# Tuning a minibinder against Hsp20, side chain by side chain

The target, heat-shock protein Hsp20 from Acidobacteriota: MSRKRVLIRRYAGEVKYRRPSGPLWEPAADIYKTSEGWVIKLDLAGVRPDDLEVLIVGDELIVRGVRRDSFINEGWSYYQLEITYSRFERAISIPCDWTQACIRSESREGWLIVHITCDK

The starting binder, a 77-residue miniprotein: GANWVVALRYLSPNARVVFRILRDDDGRPYVRILEADSDDDDRPVALLVVTGSNGSDIDFDDLDEDDWEEVEVDLDQ

The predicted pose of the binder on its target:
Amino acid sequence: MSRKRVLIRRYAGEVKYRRPSGPLWEPAADIYKTSEGWVIKLDLAGVRPDDLEVLIVGDELIVRGVRRDSFINEGWSYYQLEITYSRFERAISIPCDWTQACIRSESREGWLIVHITCDK
Amino acid sequence: GANWVVALRYLSPNARVVFRILRDDDGRPYVRILEADSDDDDRPVALLVVTGSNGSDIDFDDLDEDDWEEVEVDLDQ
Repeated sequence: MSRKRVLIRRYAGEVKYRRPSGPLWEPAADIYKTSEGWVIKLDLAGVRPDDLEVLIVGDELIVRGVRRDSFINEGWSYYQLEITYSRFERAISIPCDWTQACIRSESREGWLIVHITCDK
Repeated sequence: GANWVVALRYLSPNARVVFRILRDDDGRPYVRILEADSDDDDRPVALLVVTGSNGSDIDFDDLDEDDWEEVEVDLDQ
């Protein structure tokens, strides 16, 4: 029998959701419509778990965080740099009643995969 | 903004959670956890459910640790 503990906090009051400003990396996403709902897959390679947040706000799924560059570069000269290391946010609007949905959210090996089962 | 937010933070690598968002009789959202797992850690995720929010800043790190409740999840077959 696997025993896992989920930390839960319920809060009623004024907690501010802050929209980021400035340059953002926008992770690539594949979105699938299924017979039972939706599947969203985001490429978050290099993002640590502590740096990843998934929010459900109204009818939007918001995936945000920061991708940090911890790669050692002492004594190196830059030749070509294409990988973005910054805050990121991706907002995906899903036409679904989230209050009757079953959400399966998995972070694994740099992927975030979210299954949303929505009734009609 | 929205009248409610459900926010999820991963606490371990290779973690997953299955949950439903439900409404009570007053129309307020709450969550029911169905499954949670991770490769090596006993705590795959943290969930914050906020109602009545007018703001845009949710920060898991600013919340007092004593305000978190632990819910044990048994995986029934």

The site is largely a set of strand edges. The binder pairs backbone to backbone with the target's arginine-rich N-terminal stretch, its V54–I56 segment and its I103–S107 segment. Every structure and verdict here comes from a computer prediction, with nothing measured at the bench. Each design modifies the incumbent, the best binder so far.

## 1. V18Y

Q: Is the predicted effect of V18Y on affinity positive, negative or null?

A: Negative. On the binder's second strand, valine rests against target R104, while tyrosine also reaches target C102 and I103. Meanwhile, binder Y10 loses its contacts with target E106. The bulky ring may disturb the fit along this edge.

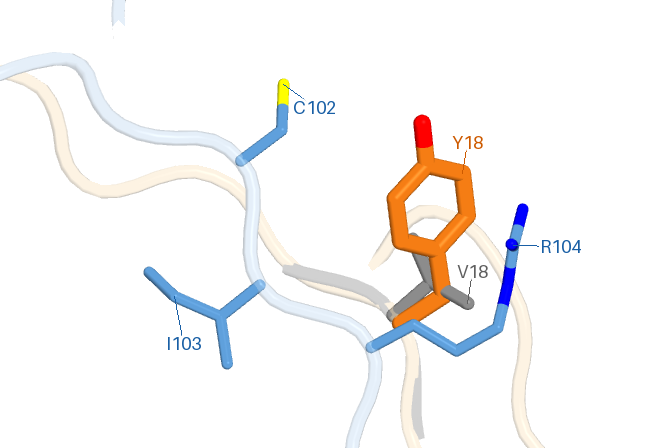
V18Y beside target C102, I103 and R104, with the old side chain gray, the new one orange and the target's residues blue. Here and below, any dashes link polar atoms that lie close in one sampled model; the text follows the consensus of the predictions, so the two can differ.

## 2. A2R+F19I+L63Y

Q: Following A2R+F19I+L63Y, how does predicted binding compare with the incumbent's?

A: It is worse. Binder I19 keeps its backbone hydrogen bond to target I103 but loses the phenyl ring's packing against target I56 and I103. In the loops, binder R2 leaves target V57, and Y63 makes no lasting contact. Reduced hydrophobic packing could be the cause, though no change is isolated.

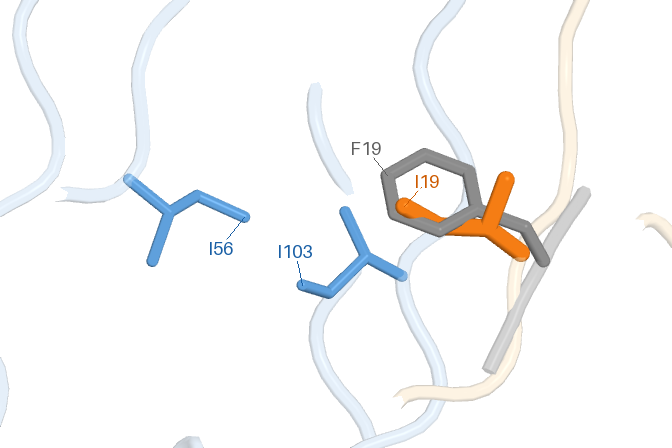
F19I beside target I56 and I103.

## 3. D41L

Q: For predicted binding, is D41L an upgrade or a downgrade?

A: Neither; a sideways move. This binder loop position trades a backbone hydrogen bond to target K4 for hydrophobic contact with target V6, and the pose shifts. The gain and loss may cancel.

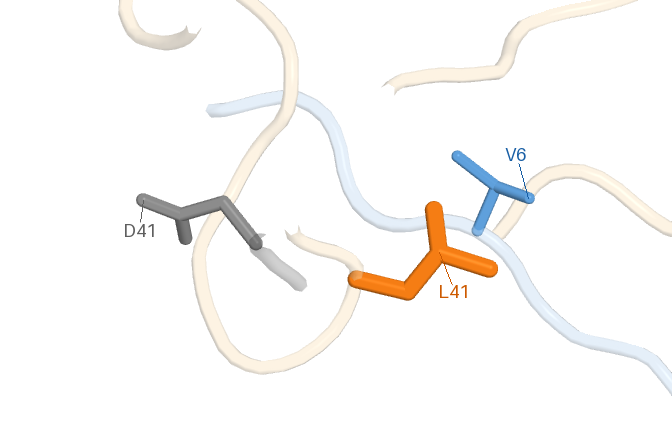
D41L near target V6, with the old binder laid onto the new pose.

## 4. I33A+A46N+V49R

Q: Before I order I33A+A46N+V49R, is it expected to bind better or worse than the incumbent?

A: Far worse, and the binder can no longer be placed reliably. In the incumbent, I33 covers target V6 and I8, A46 grazes target L7, and V49 pairs with the backbone of target R9 and Y11. Shrinking a hydrophobic anchor or adding positive charge near target arginines could each hurt.

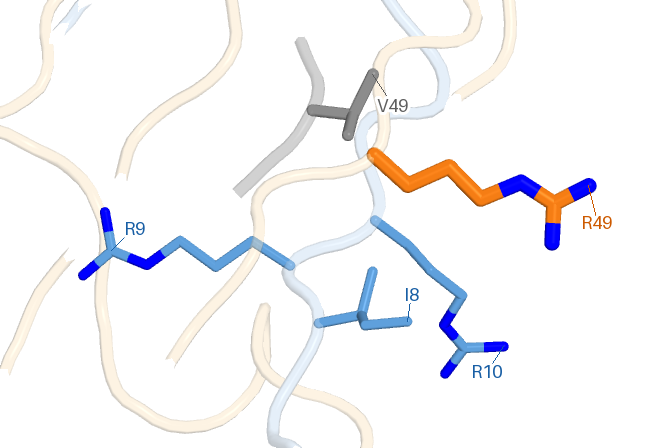
V49R beside target I8, R9 and R10.

## 5. V17Y

Q: Does V17Y have a positive, negative or null effect on modelled affinity?

A: Strongly negative. This second-strand position keeps its backbone hydrogen bond to target S105, although binder Y10 loses its bonds to the backbone of target S105 and E106. Tyrosine may be too large here, but the contacts alone don't explain so steep a drop.

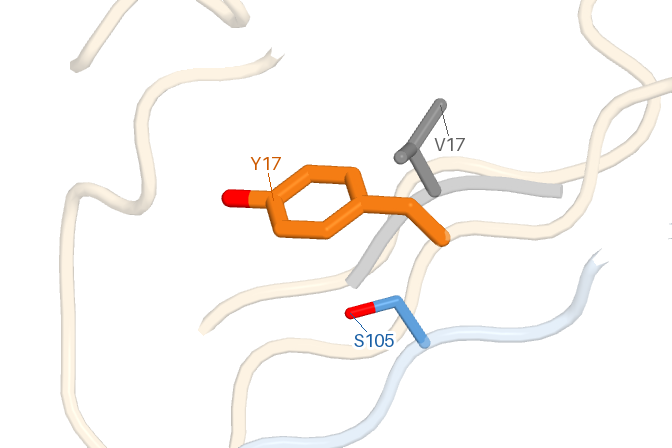
V17Y beside target S105.

## 6. P44S+L48A+D67N

Q: After P44S+L48A+D67N, how does computed binding compare with the incumbent's?

A: It is weaker. Binder N67 still touches target R9 but cannot form aspartate's salt bridge, and A48 scarcely reaches the same arginine. Binder S44 gives up proline's contact with target K4. A looser hold on these basic residues is a plausible cause.

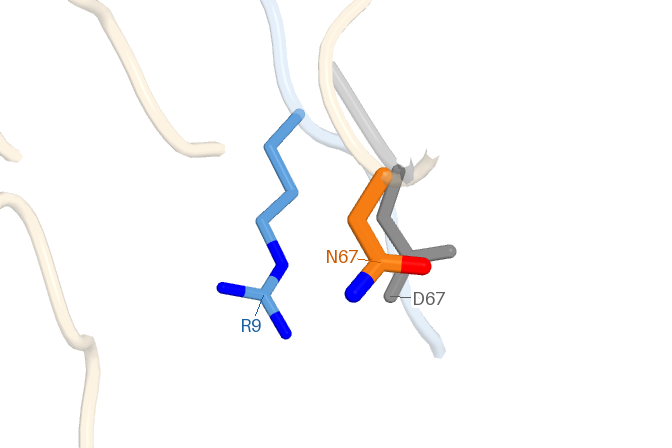
D67N beside target R9.

## 7. W68F

Q: Is W68F a predicted upgrade or downgrade?

A: An upgrade, and the new incumbent. Both rings at this binder loop position lie against target L7, I8 and R9. Elsewhere, binder W4 gains contact with target W98, and binder A7 with target L55, while other contacts lapse. The smaller ring may seat more easily, though its unchanged partners leave the reason open.

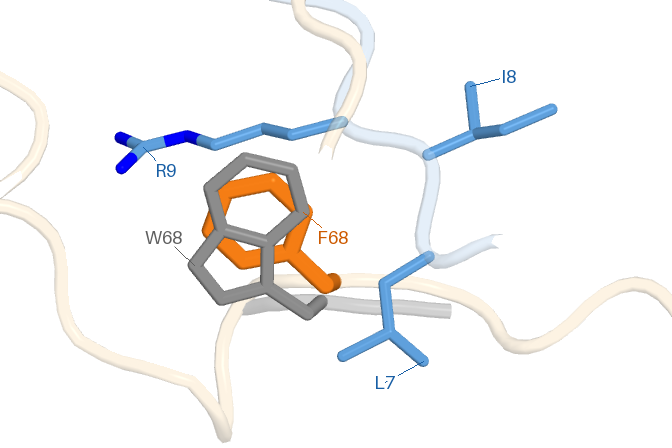
W68F against target L7, I8 and R9.

## 8. E69S+E70L+V71M

Q: If I order E69S+E70L+V71M, should I expect better or worse binding?

A: Much worse. On the binder's fifth strand, positions 69 and 71 lose their backbone hydrogen bonds to target I8 and V6, and L70 loses glutamate's salt bridge to target R5. Hydrophobic contacts with target L7 and I8 remain, but apparently cannot replace strand pairing and charge matching.

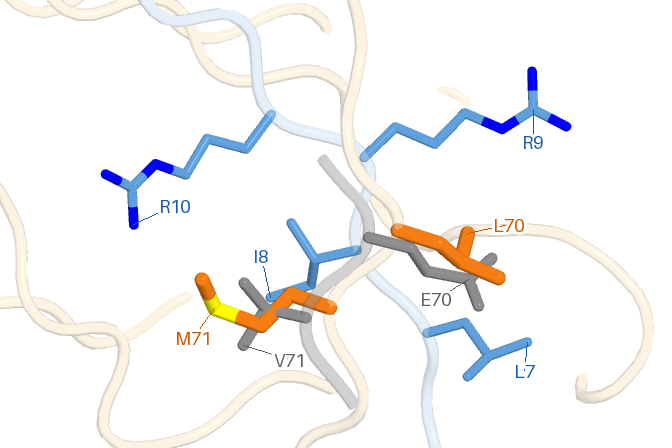
V71M and E70L near target L7, I8, R9 and R10, with the old binder laid onto the new pose.

## 9. A2P+Y10F+F19Y

Q: Is the computed effect of A2P+Y10F+F19Y on affinity positive, negative or null?

A: Positive, so all three carry forward. Binder F10 drops tyrosine's hydrogen bonds but stays among target P49, L52, S107 and L112, suggesting that the ring matters more than the hydroxyl. Binder Y19 keeps target I103 while losing target I56, and P2 lets go of target V57. The credit belongs to the set.

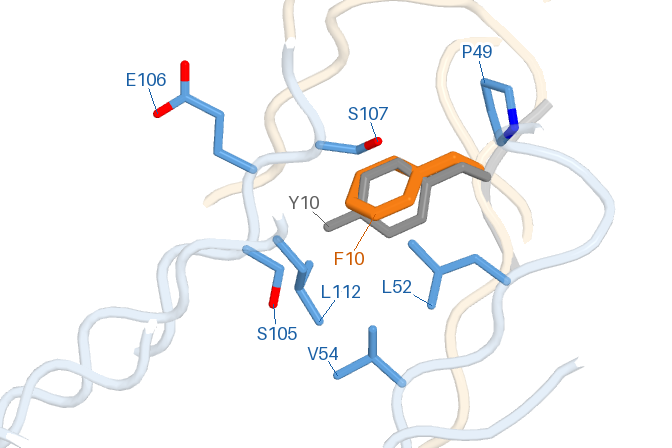
Y10F among target P49, L52, V54, S105, E106, S107 and L112.

## 10. D40E

Q: Following D40E, how does modelled binding compare with the incumbent's?

A: It is comparable, and the incumbent stays. Aspartate in this binder loop only brushes target K4, whereas the glutamate version forms a backbone hydrogen bond to it. The charge is unchanged, and the added bond seems to count for little.

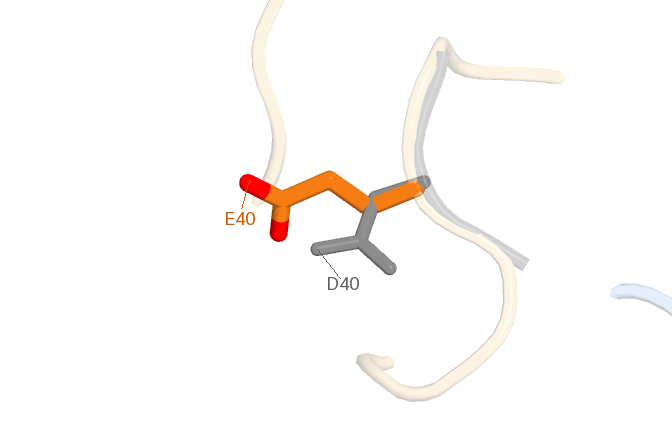
D40E, with no target residue close enough to be drawn.

## 11. F10S+P44N+V45I

Q: Does the prediction make F10S+P44N+V45I an upgrade or a downgrade?

A: A large downgrade, with no trustworthy bound arrangement. Serine removes the binder ring that sits by target P49, L52 and L112. The other changes alter the binder loop running along target K4, R5 and L7. Emptying the pocket is a likely culprit, but the loop may contribute too.

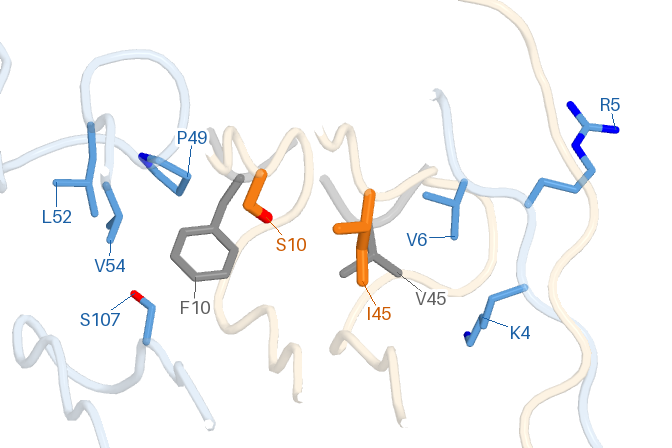
F10S and V45I with target K4, R5, V6, P49, L52, V54 and S107.

## 12. R9L+L11E+N14G

Q: I'm weighing an order of R9L+L11E+N14G. Is it predicted to bind better or worse?

A: Worse. Binder L9 still touches target E53 but loses arginine's salt bridge to it and its hydrogen bond to the backbone of target D50. Binder E11 puts negative charge near that same aspartate, while position 14 stays marginal. This acidic patch probably prefers a positive partner.

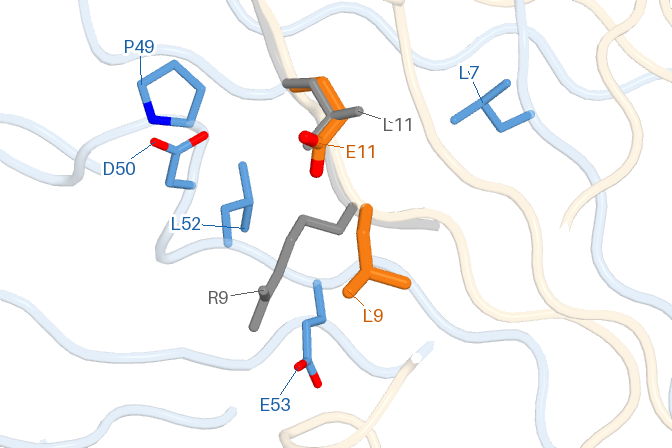
R9L and L11E near target L7, P49, D50, L52 and E53.

## 13. R16V+V18E+L47M

Q: Is R16V+V18E+L47M positive, negative or null for predicted affinity?

A: Positive, and the trio joins the incumbent. Binder V16 keeps contact with target R104 and E106 while removing a like charge beside R104. Binder E18 lies against target C102 and R104, and binder E35 gains a salt bridge to that arginine. M47 touches target L7 as leucine does. Better charge matching is a reasonable, if unisolated, explanation.

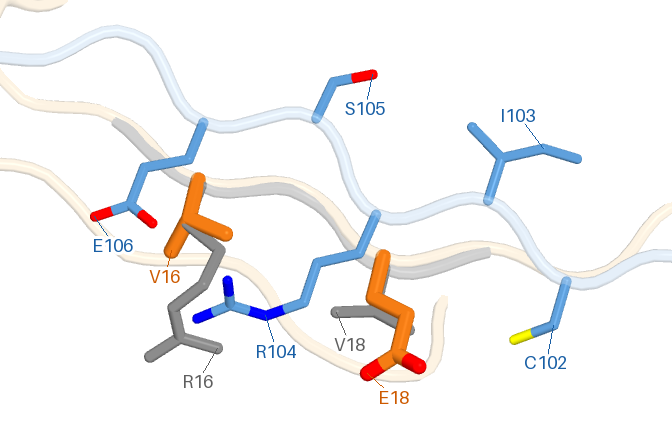
R16V and V18E along target C102 through E106.

## 14. V5S+R28N+I58V

Q: With V5S+R28N+I58V, how does expected binding compare with the incumbent's?

A: It is similar, so nothing carries forward. Binder positions 5 and 58 both lose contact with target V15, and N28 loses a backbone hydrogen bond to target R10. These contacts appear dispensable.

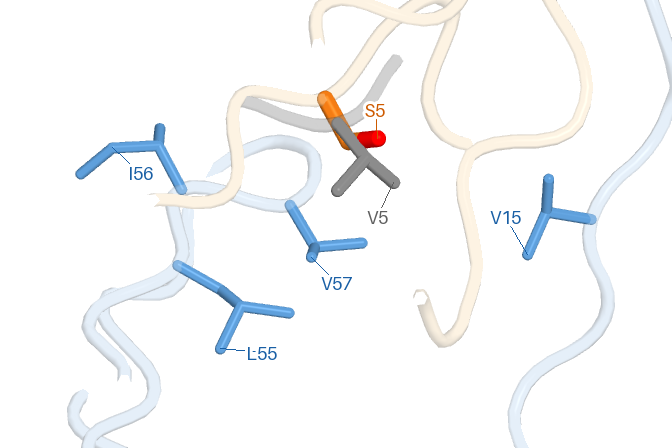
V5S near target V15, L55, I56 and V57.

## 15. V5L+E35H+I58L

Q: For computed binding, is V5L+E35H+I58L an upgrade or a downgrade?

A: Neither, and the incumbent stands. Binder L5 moves from target V15 and V57 to target I56, W98 and T99. H35 forfeits the salt bridge to target R104, while L58 keeps isoleucine's contacts. The effects may offset each other, or each may be small.

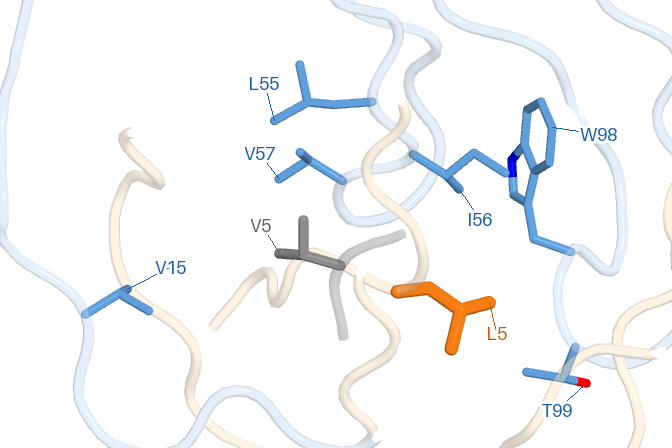
V5L near target V15, I56, V57, W98 and T99.

## 16. V5S

Q: Would ordering V5S alone get me better or worse predicted binding?

A: Neither; it's about the same, and the incumbent remains. Serine on the binder's first strand keeps contact with target V57 and loses target V15. With serine and leucine both tolerated, this position seems undemanding.

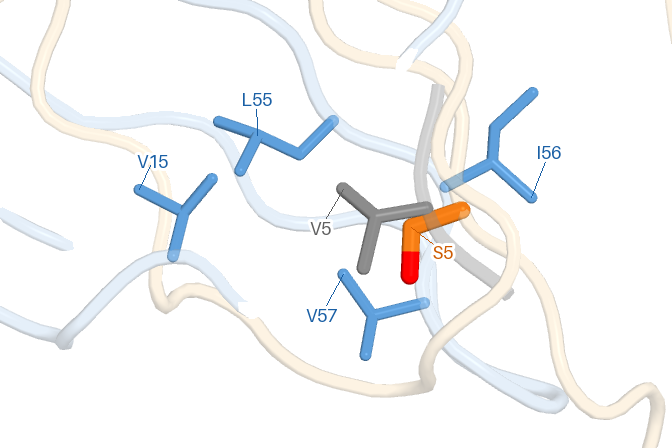
V5S beside target V15, L55, I56 and V57.

## What this target wants

The best binder is design 13, combining W68F, A2P+Y10F+F19Y and R16V+V18E+L47M. It is predicted to bind far better than the start, with a confidently modelled interface.

Its sequence: GPNWVVALRFLSPNAVVEYRILRDDDGRPYVRILEADSDDDDRPVAMLVVTGSNGSDIDFDDLDEDDFEEVEVDLDQ

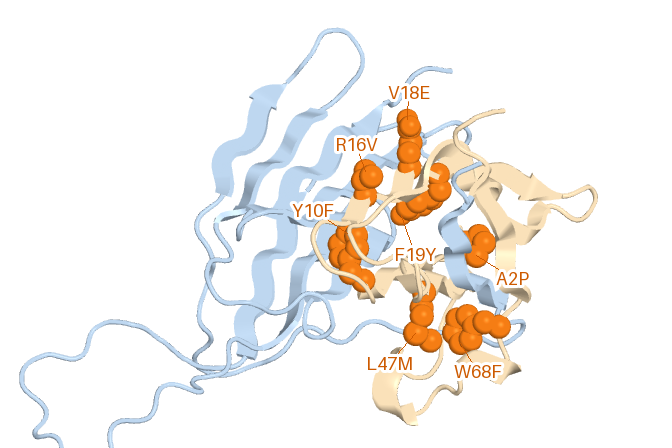
The final complex, with the target pale blue, the binder pale orange and side chains that differ from the start as orange spheres.

The predictions favor intact backbone pairing along the target's N-terminal stretch, V54–I56 and I103–S107, backed by hydrophobic side chains of suitable size. On the binder, that means an aromatic ring at 10 for the pocket by target P49, L52 and L112, another at 19 against target I103, and phenylalanine at 68. It also means keeping V17, I33 and V71. The evidence is clearest at 17 and 68, which are tested alone.

They also favor local charge matching: binder R9 by target D50 and E53, acidic E70 by target R5, and neutral V16 with acidic E18 by target R104. Binder positions 5, 40, 41 and 58 tolerate the substitutions tried.

The predictions argue against tyrosine at binder 17 or 18. Less directly, they warn against shrinking the anchors at 10 and 33, disrupting pairing at 69–71, or placing like charges beside the target's own.